Minibinder design against ribosomal RNA small subunit methyltransferase G

This site posed a problem of mixed chemistry: flexible, positively charged arginines lay among nonpolar side chains and glycine-containing loops, so a binder faced both charge and grease on one surface. The target was ribosomal RNA small subunit methyltransferase G from Actinomycetes, possibly a single domain of it. Every structure and binding outcome here was computed, and nothing was measured.

Target sequence: MREAPEVATTILGPGLDGARRFVDLLAEQGVTRGLIGPREVERLWDRHVLNSAVVAELVASGSTVVDVGSGAGLPGIPLALTRPDLRVVLMESMARRVRWLEEVAAALELGNVEIVRARAESCGVGGADVVIARAVAPMAKLGGWCLPLLRPEGRLLAMKGAGAAEEVERDRAELYRLGGGEPAIVACGSGLLDDPATVVVVQKVSTPGRTKKRTSARARSARRGRAS

Starting binder, 82 residues: DDKLFQALLKRFLEKAKGLDEEDVPAFYEALNEFVDDLLENGFDGFSEEDFEDPEFVDALYDEFEEEFREKRERERRERRRR

Structure prediction before any mutation:
């Protein structure tokens, strides 16, 4: 469906025109660039763009947000479009996907987006307010990649499908070991979308360690110079 | 996921003209990593039927081939570590 549904105005606000351009780019190039499956072109608004944008409900004003495994730019680009107050980092490891993200950011003239070619577990990004991911990886893996990127008290927002509750139950103990608090499952876009986005929220509550007994002061000495 | 690996392997080997026999193990290893990355980075946007689309498979191959080529170049530079 190439036409924006009426609810897109409510969800995207000032980002609507940019989102239309984003959908057009994905519809024209997404399959040929390996970013989305051919069957997803008809669902770009309701399954991808709007589903991503509603996660903004969970993001505080002025936050720095890291989108891990951004791929086609989901959920990060819809978030940047609807929330120009955010600083959004699109993290992606594959060269061709990074080039796509750079082309889209330029075409949409996005001033609040930075693109980083990196894998989450080996990047230089840290101190984020929020890490967001749309991935099928188990919550335990997502926690391991994403929680280290957060500032203290920052939040991981993992977009999940129908199996979210089972994943949380299975991986809760490992998420605690990784420094996360009790996971919460939240629906975004209720009353606006036929299929609201399901998000597993994990706050970073401690710094994990296999070699306990370290004072966090030494591990956190670099944060004294952090600007805000 | 083993089915995805085998499906892509068949298609990718057909496209990888000129693959030296000595590179075959590295090709398999790289394909495993590529499939793992696809599954971890939101593969739920694809269906089995999508892999019948030659244009889509070509796009995936182009992405894989670039990652494979970069991996081989990086390994050549870092051989001093082994």
């Amino acid at each position: 469906m190439r036409e924006a549904p009426e609810v897109a105005t409510t969800i995207l606000g000032p980002g609507l025109d940019g989102a239309r351009r984003f959908v057009d780019l994905l519809a024209e190039q997404g399959v040929t660039r390996g970013l989305i499956g051919p069957r997803e072109v008809e669902r770009l608004w309701d399954r991808h763009v709007l589903n991503s944008a509603v996660v903004a409900e969970l993001v505080a004003s002025g936050s720095t947000v890291v989108d891990v495994g951004s791929g086609a730019g989901l959920p990060g680009i819809p978030l940047a479009l609807t929330r120009p107050d955010l600083r959004v980092v699109l993290m992606e490891s594959m060269a061709r996907r990074v080039r796509w993200l750079e082309e889209v950011a330029a075409a949409l003239e996005l001033g609040n987006v930075e693109i980083v070619r990196a894998r989450a577990e080996s990047c230089g990004v840290g101190g984020a307010d929020v890490v967001i991911a749309r991935a099928v990886a188990p919550m335990a893996k997502l926690g391991g990649w994403c929680l280290p990127l957060l500032r203290p008290e920052g939040r991981l927002l993992a977009m999940k499908g129908a199996g979210a509750a089972e994943e949380v139950e299975r991986d809760r103990a490992e998420l605690y070991r990784l420094g996360g608090g009790e996971p919460a499952i939240v629906a975004c876009g209720s009353g606006l979308l036929d299929d609201p986005a399901t998000v597993v929220v994990v706050q970073k509550v401690s710094t994990p360690g296999r070699t306990k007994k370290r004072t966090s002061a030494r591990a956190r000495s670099a944060r004294r110079g952090r600007a805000s | 996921d083993d089915k995805l690996f085998q499906a892509l392997l068949k298609r990718f080997l057909e496209k990888a003209k000129g693959l030296d026999e000595e590179d075959v193990p590295a090709f398999y290893e790289a394909l495993n990593e590529f499939v793992d990355d696809l599954l971890e980075n939101g593969f739920d946007g694809f269906s089995e039927e999508d892999f019948e689309d030659p244009e889509f498979v070509d796009a995936l191959y182009d992405e894989f081939e670039e990652e494979f080529r970069e991996k081989r170049e990086r390994e050549r530079r870092e051989r001093r570590r082994r």

Substitutions refer to the binder. Each variant was built on and compared with the incumbent, the best design up to that point, and its substitutions were kept only if it became the incumbent.

1. The D37E, D44E, E66Q variant's predicted engagement with the target faded. In helix 2, E37 kept its salt bridge to target R119, but E44 loosened the contact with target V136. In helix 4, neutral Q66 lost the bridge to target R99. Either loss could have contributed.

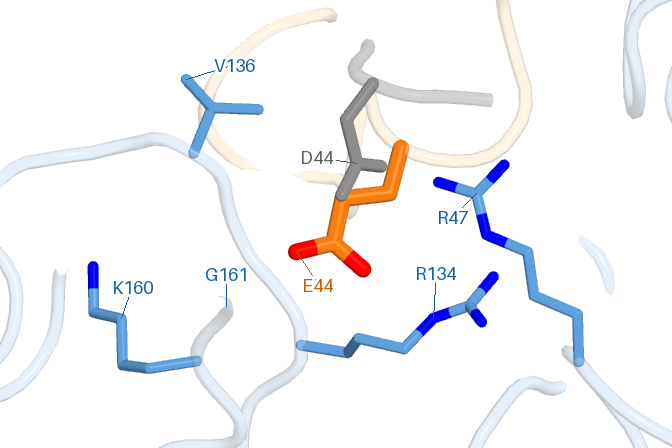
D44E near target R47, R134 and V136, with the old side chain gray, the new one orange and target residues blue. Only one of the repeated predictions is pictured each time, with dashes for its possible hydrogen bonds; a bond that most other predictions lack is treated as absent in the text.

2. The predicted affinity of the F56K variant came out behind the incumbent's. The helix 4 phenylalanine had covered target V31, G34, I36, G37 and P38, whereas lysine reached only P38. A flat ring probably suited this glycine-rich stretch better than a flexible, charged chain.

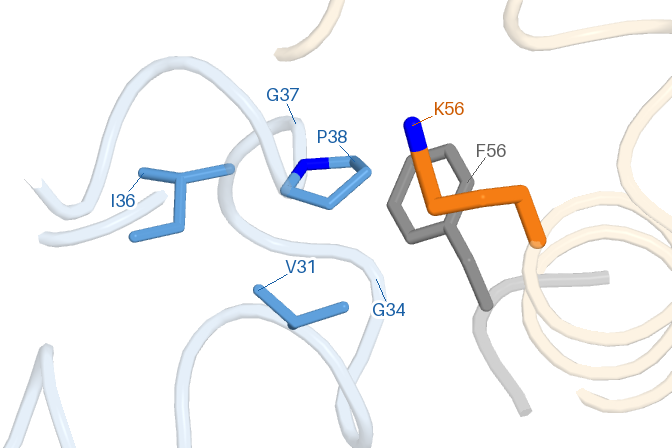
F56K with target V31, G34, I36, G37 and P38.

3. With L38E, E49A and A59K in place, the binder was predicted to underperform the incumbent badly. E38 gained salt bridges to target R96 and R97, while binder E63 lost its own to R97. A49 still touched target R39, but K59 lost target R33. New charge pairs evidently did not guarantee a net gain.

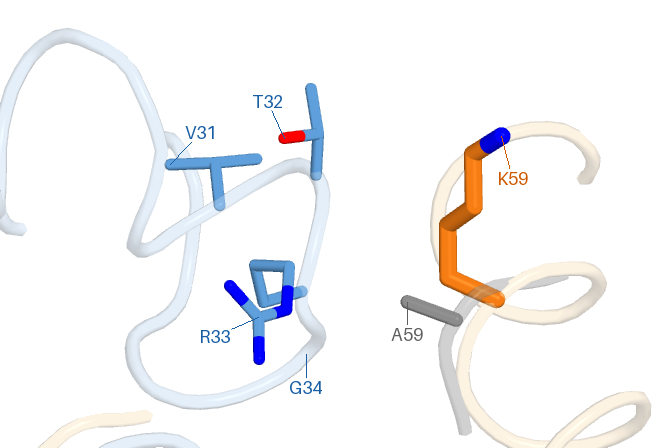
A59K beside target T32 and R33.

4. F46T, E55Q and F56K were assessed together, and the verdict was a predicted loss. T46, in a binder loop, no longer held target I36 and G37, Q55 left target T32, and K56 only grazed target G34. Removing both rings probably weakened the grip on this stretch.

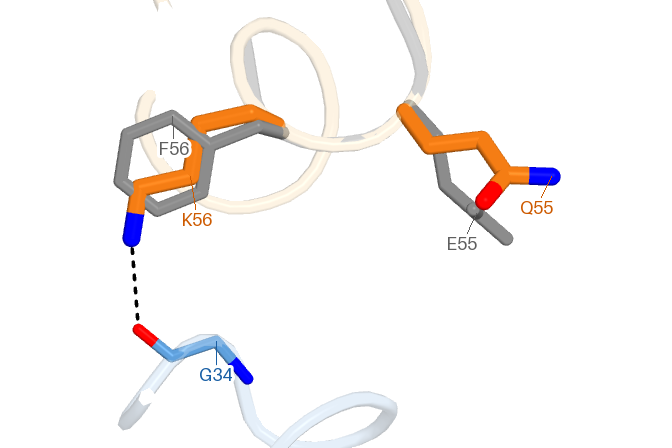
F56K and E55Q near target G34, with the old binder laid onto the new pose.

5. The S47N, D62Q, E63Y variant was predicted to be a severely impaired binder. Positions 47 and 62 remained peripheral. Y63 hydrogen-bonded to the backbone of target R33 but gave up the salt bridge to target R97. Binder E67 also lost its hold on target M94, A95 and R117, suggesting a wider disturbance of helix 4.

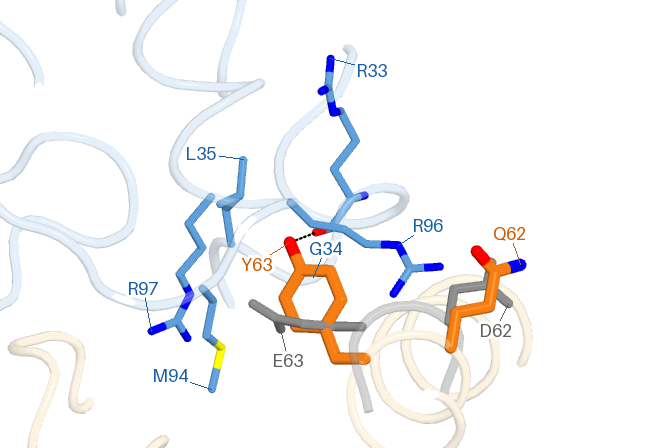
E63Y and D62Q near target R33, M94, R96 and R97.

6. Relative to the incumbent, L60F was expected to bind far worse. The ring touched target G34 more firmly than leucine had, but binder E67 lost its hydrogen bond to the target A95 backbone and its bridge to target R117. The extra bulk may have shifted helix 4.

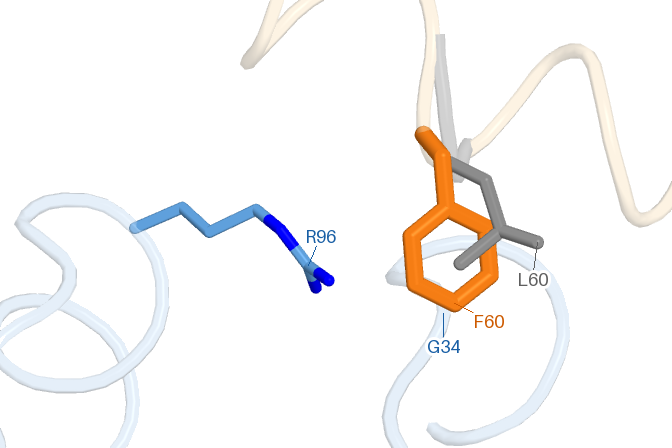
L60F with target G34 and R96.

7. The D50F, A59S variant's predicted engagement fell sharply. D50 in helix 3 had lain against target G37 and P38, and A59 against target T32 and R33. The variant could not be placed reliably on the target, so contacts could not explain the drop.

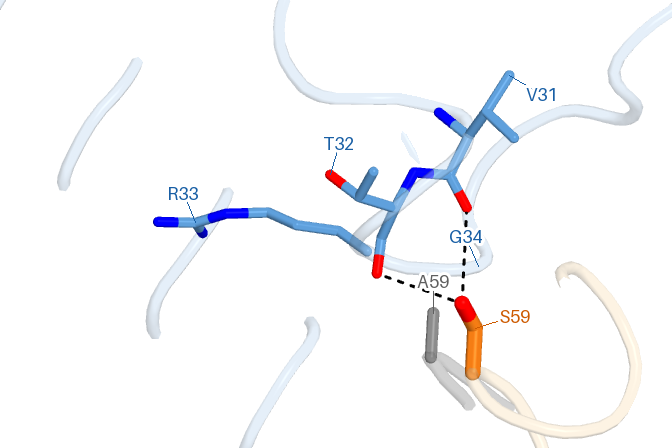
A59S near target V31, T32, R33 and G34.

8. The computed affinity of the E66I variant came out behind. Isoleucine still touched target R96 but could not form the salt bridge to target R99. This single substitution suggested that the charge mattered, consistent with the earlier variant containing E66Q.

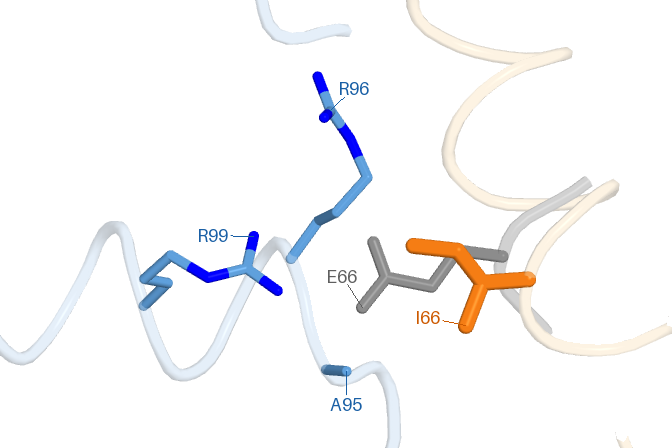
E66I with target A95, R96 and R99.

9. With F46Y, D53P and E67K, the binder was predicted to fall far short of the incumbent. Y46 lost its target contacts, while P53 stayed on target P38. K67 gave up the interactions with target M94, A95 and R117 and placed a positive charge near target R119. Repulsion was a plausible contributor, though it was not isolated.

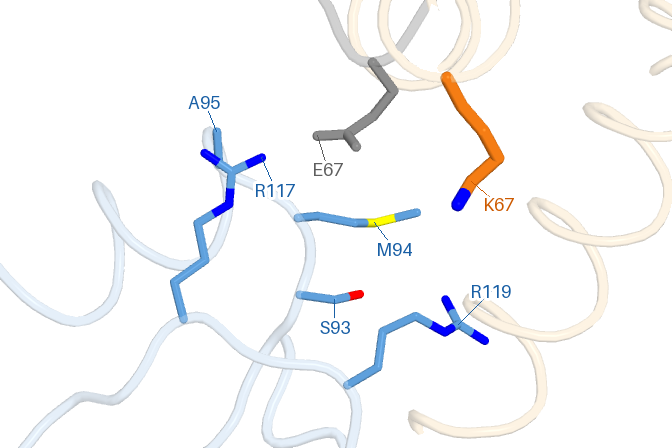
E67K near target M94, A95, R117 and R119.

10. For E49D, the predicted verdict was neutral. The shorter acid in helix 3 stayed against target R39 and added a salt bridge to it, perhaps too exposed to water to count for much. The incumbent stayed.

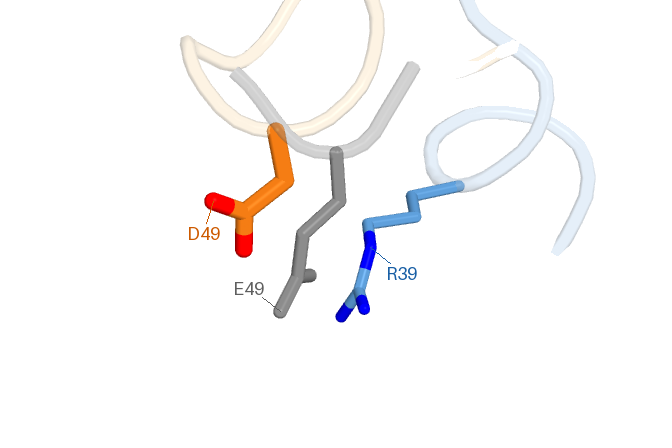
E49D beside target R39.

11. The N41F variant was predicted to be an improved binder. Asparagine in helix 2 had only brushed the target, whereas phenylalanine nestled against target V68, G69, A135, L142 and W145. Binder E40 also gained a backbone hydrogen bond to target A137. Filling a largely nonpolar pocket probably explained the gain, and this variant became the incumbent.

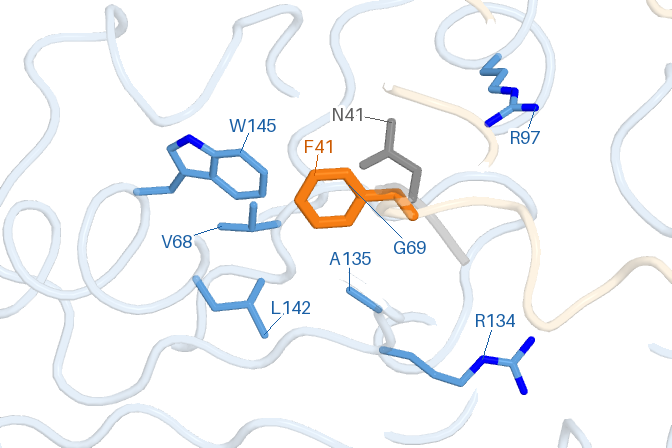
N41F with target V68, G69, A135, L142 and W145.

12. Relative to the new incumbent, E33Q was expected to bind about the same. E33 in helix 2 had made no lasting contact, and glutamine only skimmed target R119. A few helix 4 contacts with target V31, T32 and R33 lapsed without evident cost. The substitution was not kept.

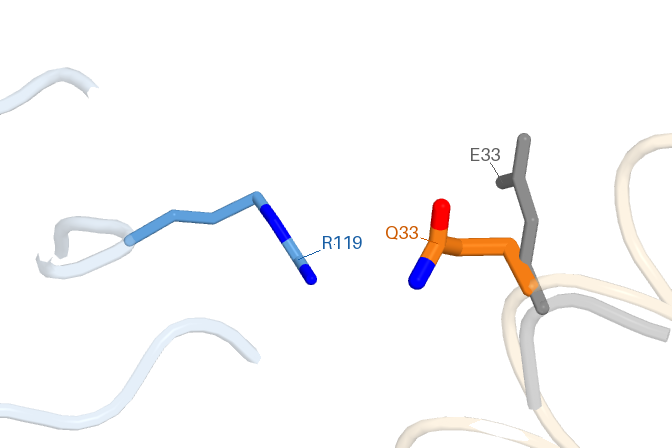
E33Q near target R119.

13. The F56Y, E66I variant's modelled engagement weakened. Tyrosine preserved all the contacts of F56, but I66 lost salt bridges to target R96 and R99. Since E66I had been unfavorable alone, it was the likelier cause, leaving the effect of tyrosine unresolved.

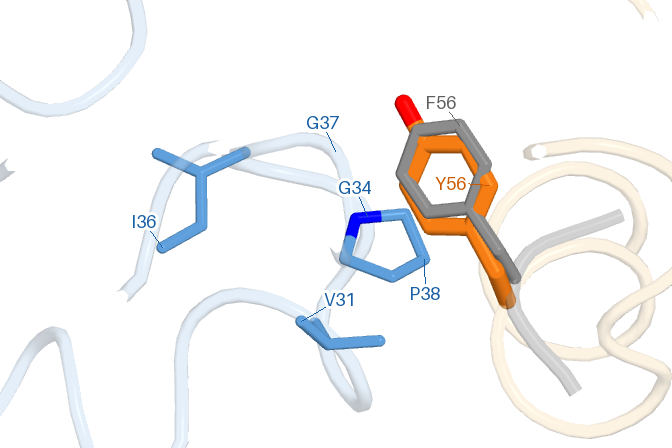
F56Y with target V31, G34, I36, G37 and P38.

14. The predicted affinity of the F41Y, D53E, E70S variant trailed the incumbent's. Of the pocket contacts, Y41 retained only target G69, perhaps because its hydroxyl fitted poorly among nonpolar groups. E53 stayed on target P38, while S70 in helix 4 lost the bridge to target R117, a second possible cost.

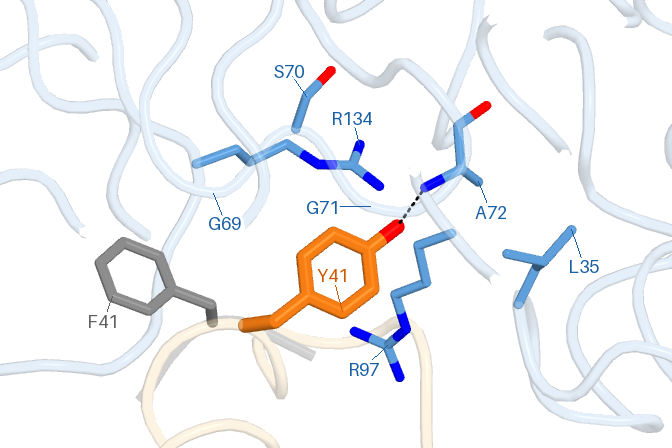
F41Y near target G69, R97 and R134.

15. With F41N and E70A in place, the binder was predicted to underperform the incumbent. Asparagine kept only target G69, and binder E40 lost its backbone hydrogen bonds to target V136 and A137. This reinforced the case for F41, although A70 also removed the bridge to target R117.

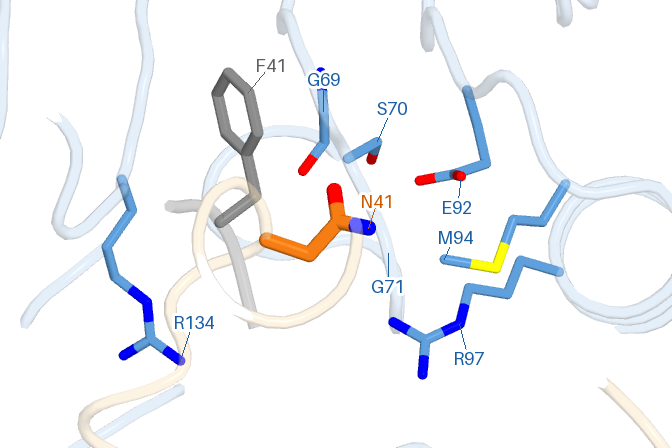
F41N near target G69, E92, R97 and R134.

16. For L38Y, F46M and E55S together, the verdict was a predicted loss. Y38 found no stable partner, M46 kept target I36 but lost G37, and S55 left target T32. Contact thinned at several places, and no single substitution could be blamed.

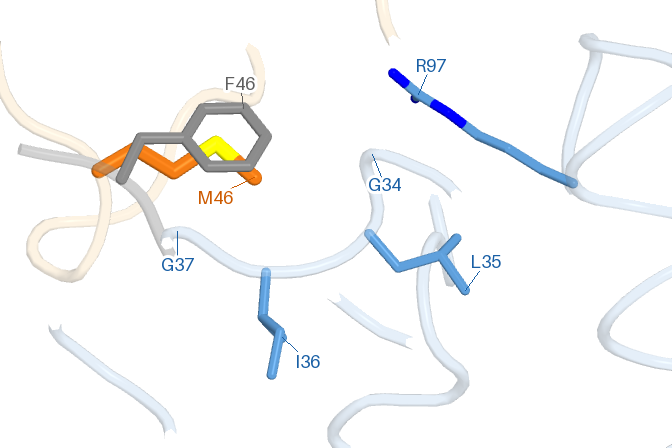
F46M near target I36 and G37.

17. The E40D, G45D variant was predicted to be an improved binder. D40 preserved the backbone hydrogen bonds to target V136 and A137 and the bridge to target K141. D45, also in helix 2, kept glycine's backbone bond to target G37 while adding contact with I36 and a bridge to R134. That pairing plausibly helped, though neither substitution was tested alone. Both entered the incumbent.

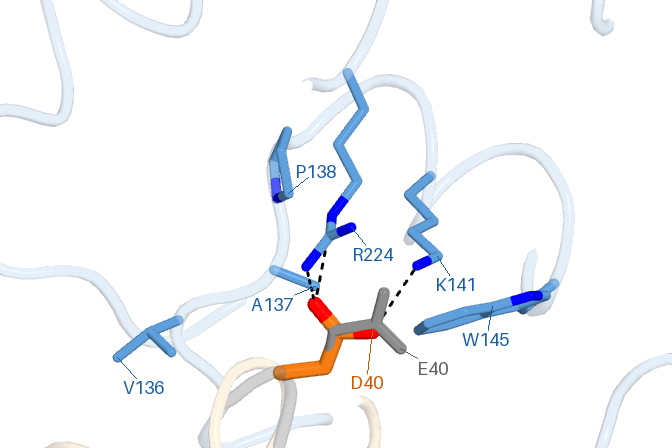
E40D with target V136, A137, K141 and W145.

18. Relative to that incumbent, the F34Y, D44L, F46M variant was expected to bind better. Y34 stayed on target M94, M46 loosened from target L35 and I36, and binder D37 switched its bridge from target R119 to R97. L44 settled against target R134, A135 and V136, where aspartate had sat loosely. This nonpolar contact may have driven the gain, but it was not isolated. All three were kept.

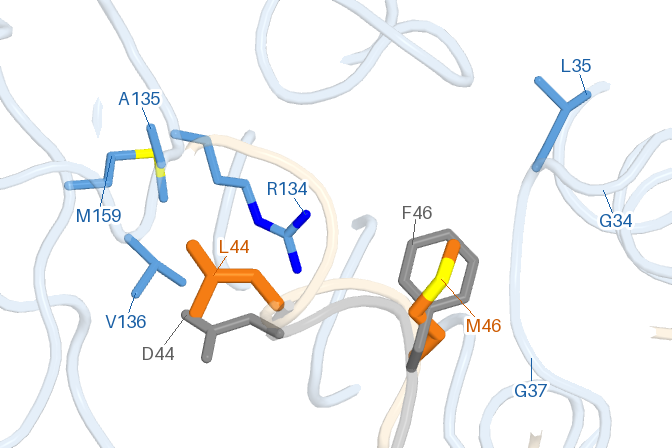
D44L and F46M near target L35, G37, R134, A135 and V136.

The best design overall carried F34Y, E40D, N41F, D44L, G45D and F46M. It was predicted to bind far better than the start, with a confidently modelled interface.

Final sequence: DDKLFQALLKRFLEKAKGLDEEDVPAFYEALNEYVDDLLDFGFLDMSEEDFEDPEFVDALYDEFEEEFREKRERERRERRRR

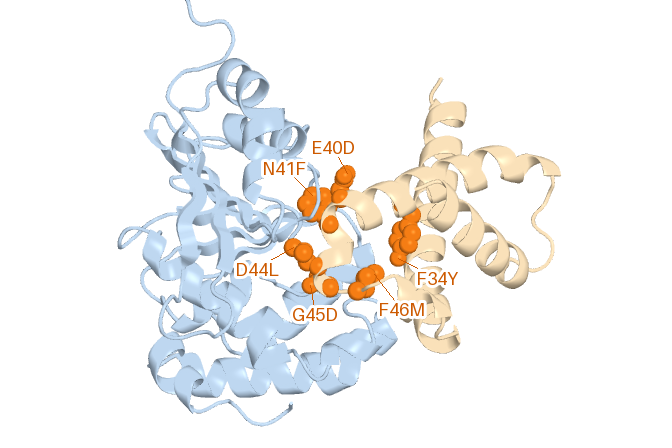
The final complex, with the target pale blue, the binder pale orange and side chains that differ from the start as orange spheres.

Overall, the predictions favored nonpolar anchors surrounded by well-placed acids. The clearest anchors were binder F41, in the pocket of target V68, G69, A135 and W145, and binder F56, across target V31 and the G34 to P38 loop. With less direct support, they favored leucine at binder position 44 against target V136 and an aromatic ring at 34 against target M94.

The favored acids were binder D40 for target K141, D45 for R134, E63 for R97, E66 for R99, and E67 and E70 for R117. Only E66 was tested by a single substitution. Binder positions 33 and 49 tolerated conservative changes.

The predictions argued against polar groups at binder position 41, lysine at 56, a bulky ring at 60, and removing or reversing the helix 4 charges that faced target arginines. All three variants that broke the bridge from binder E67 to target R117 were predicted to bind far worse, so a new contact had to be weighed against whatever it displaced.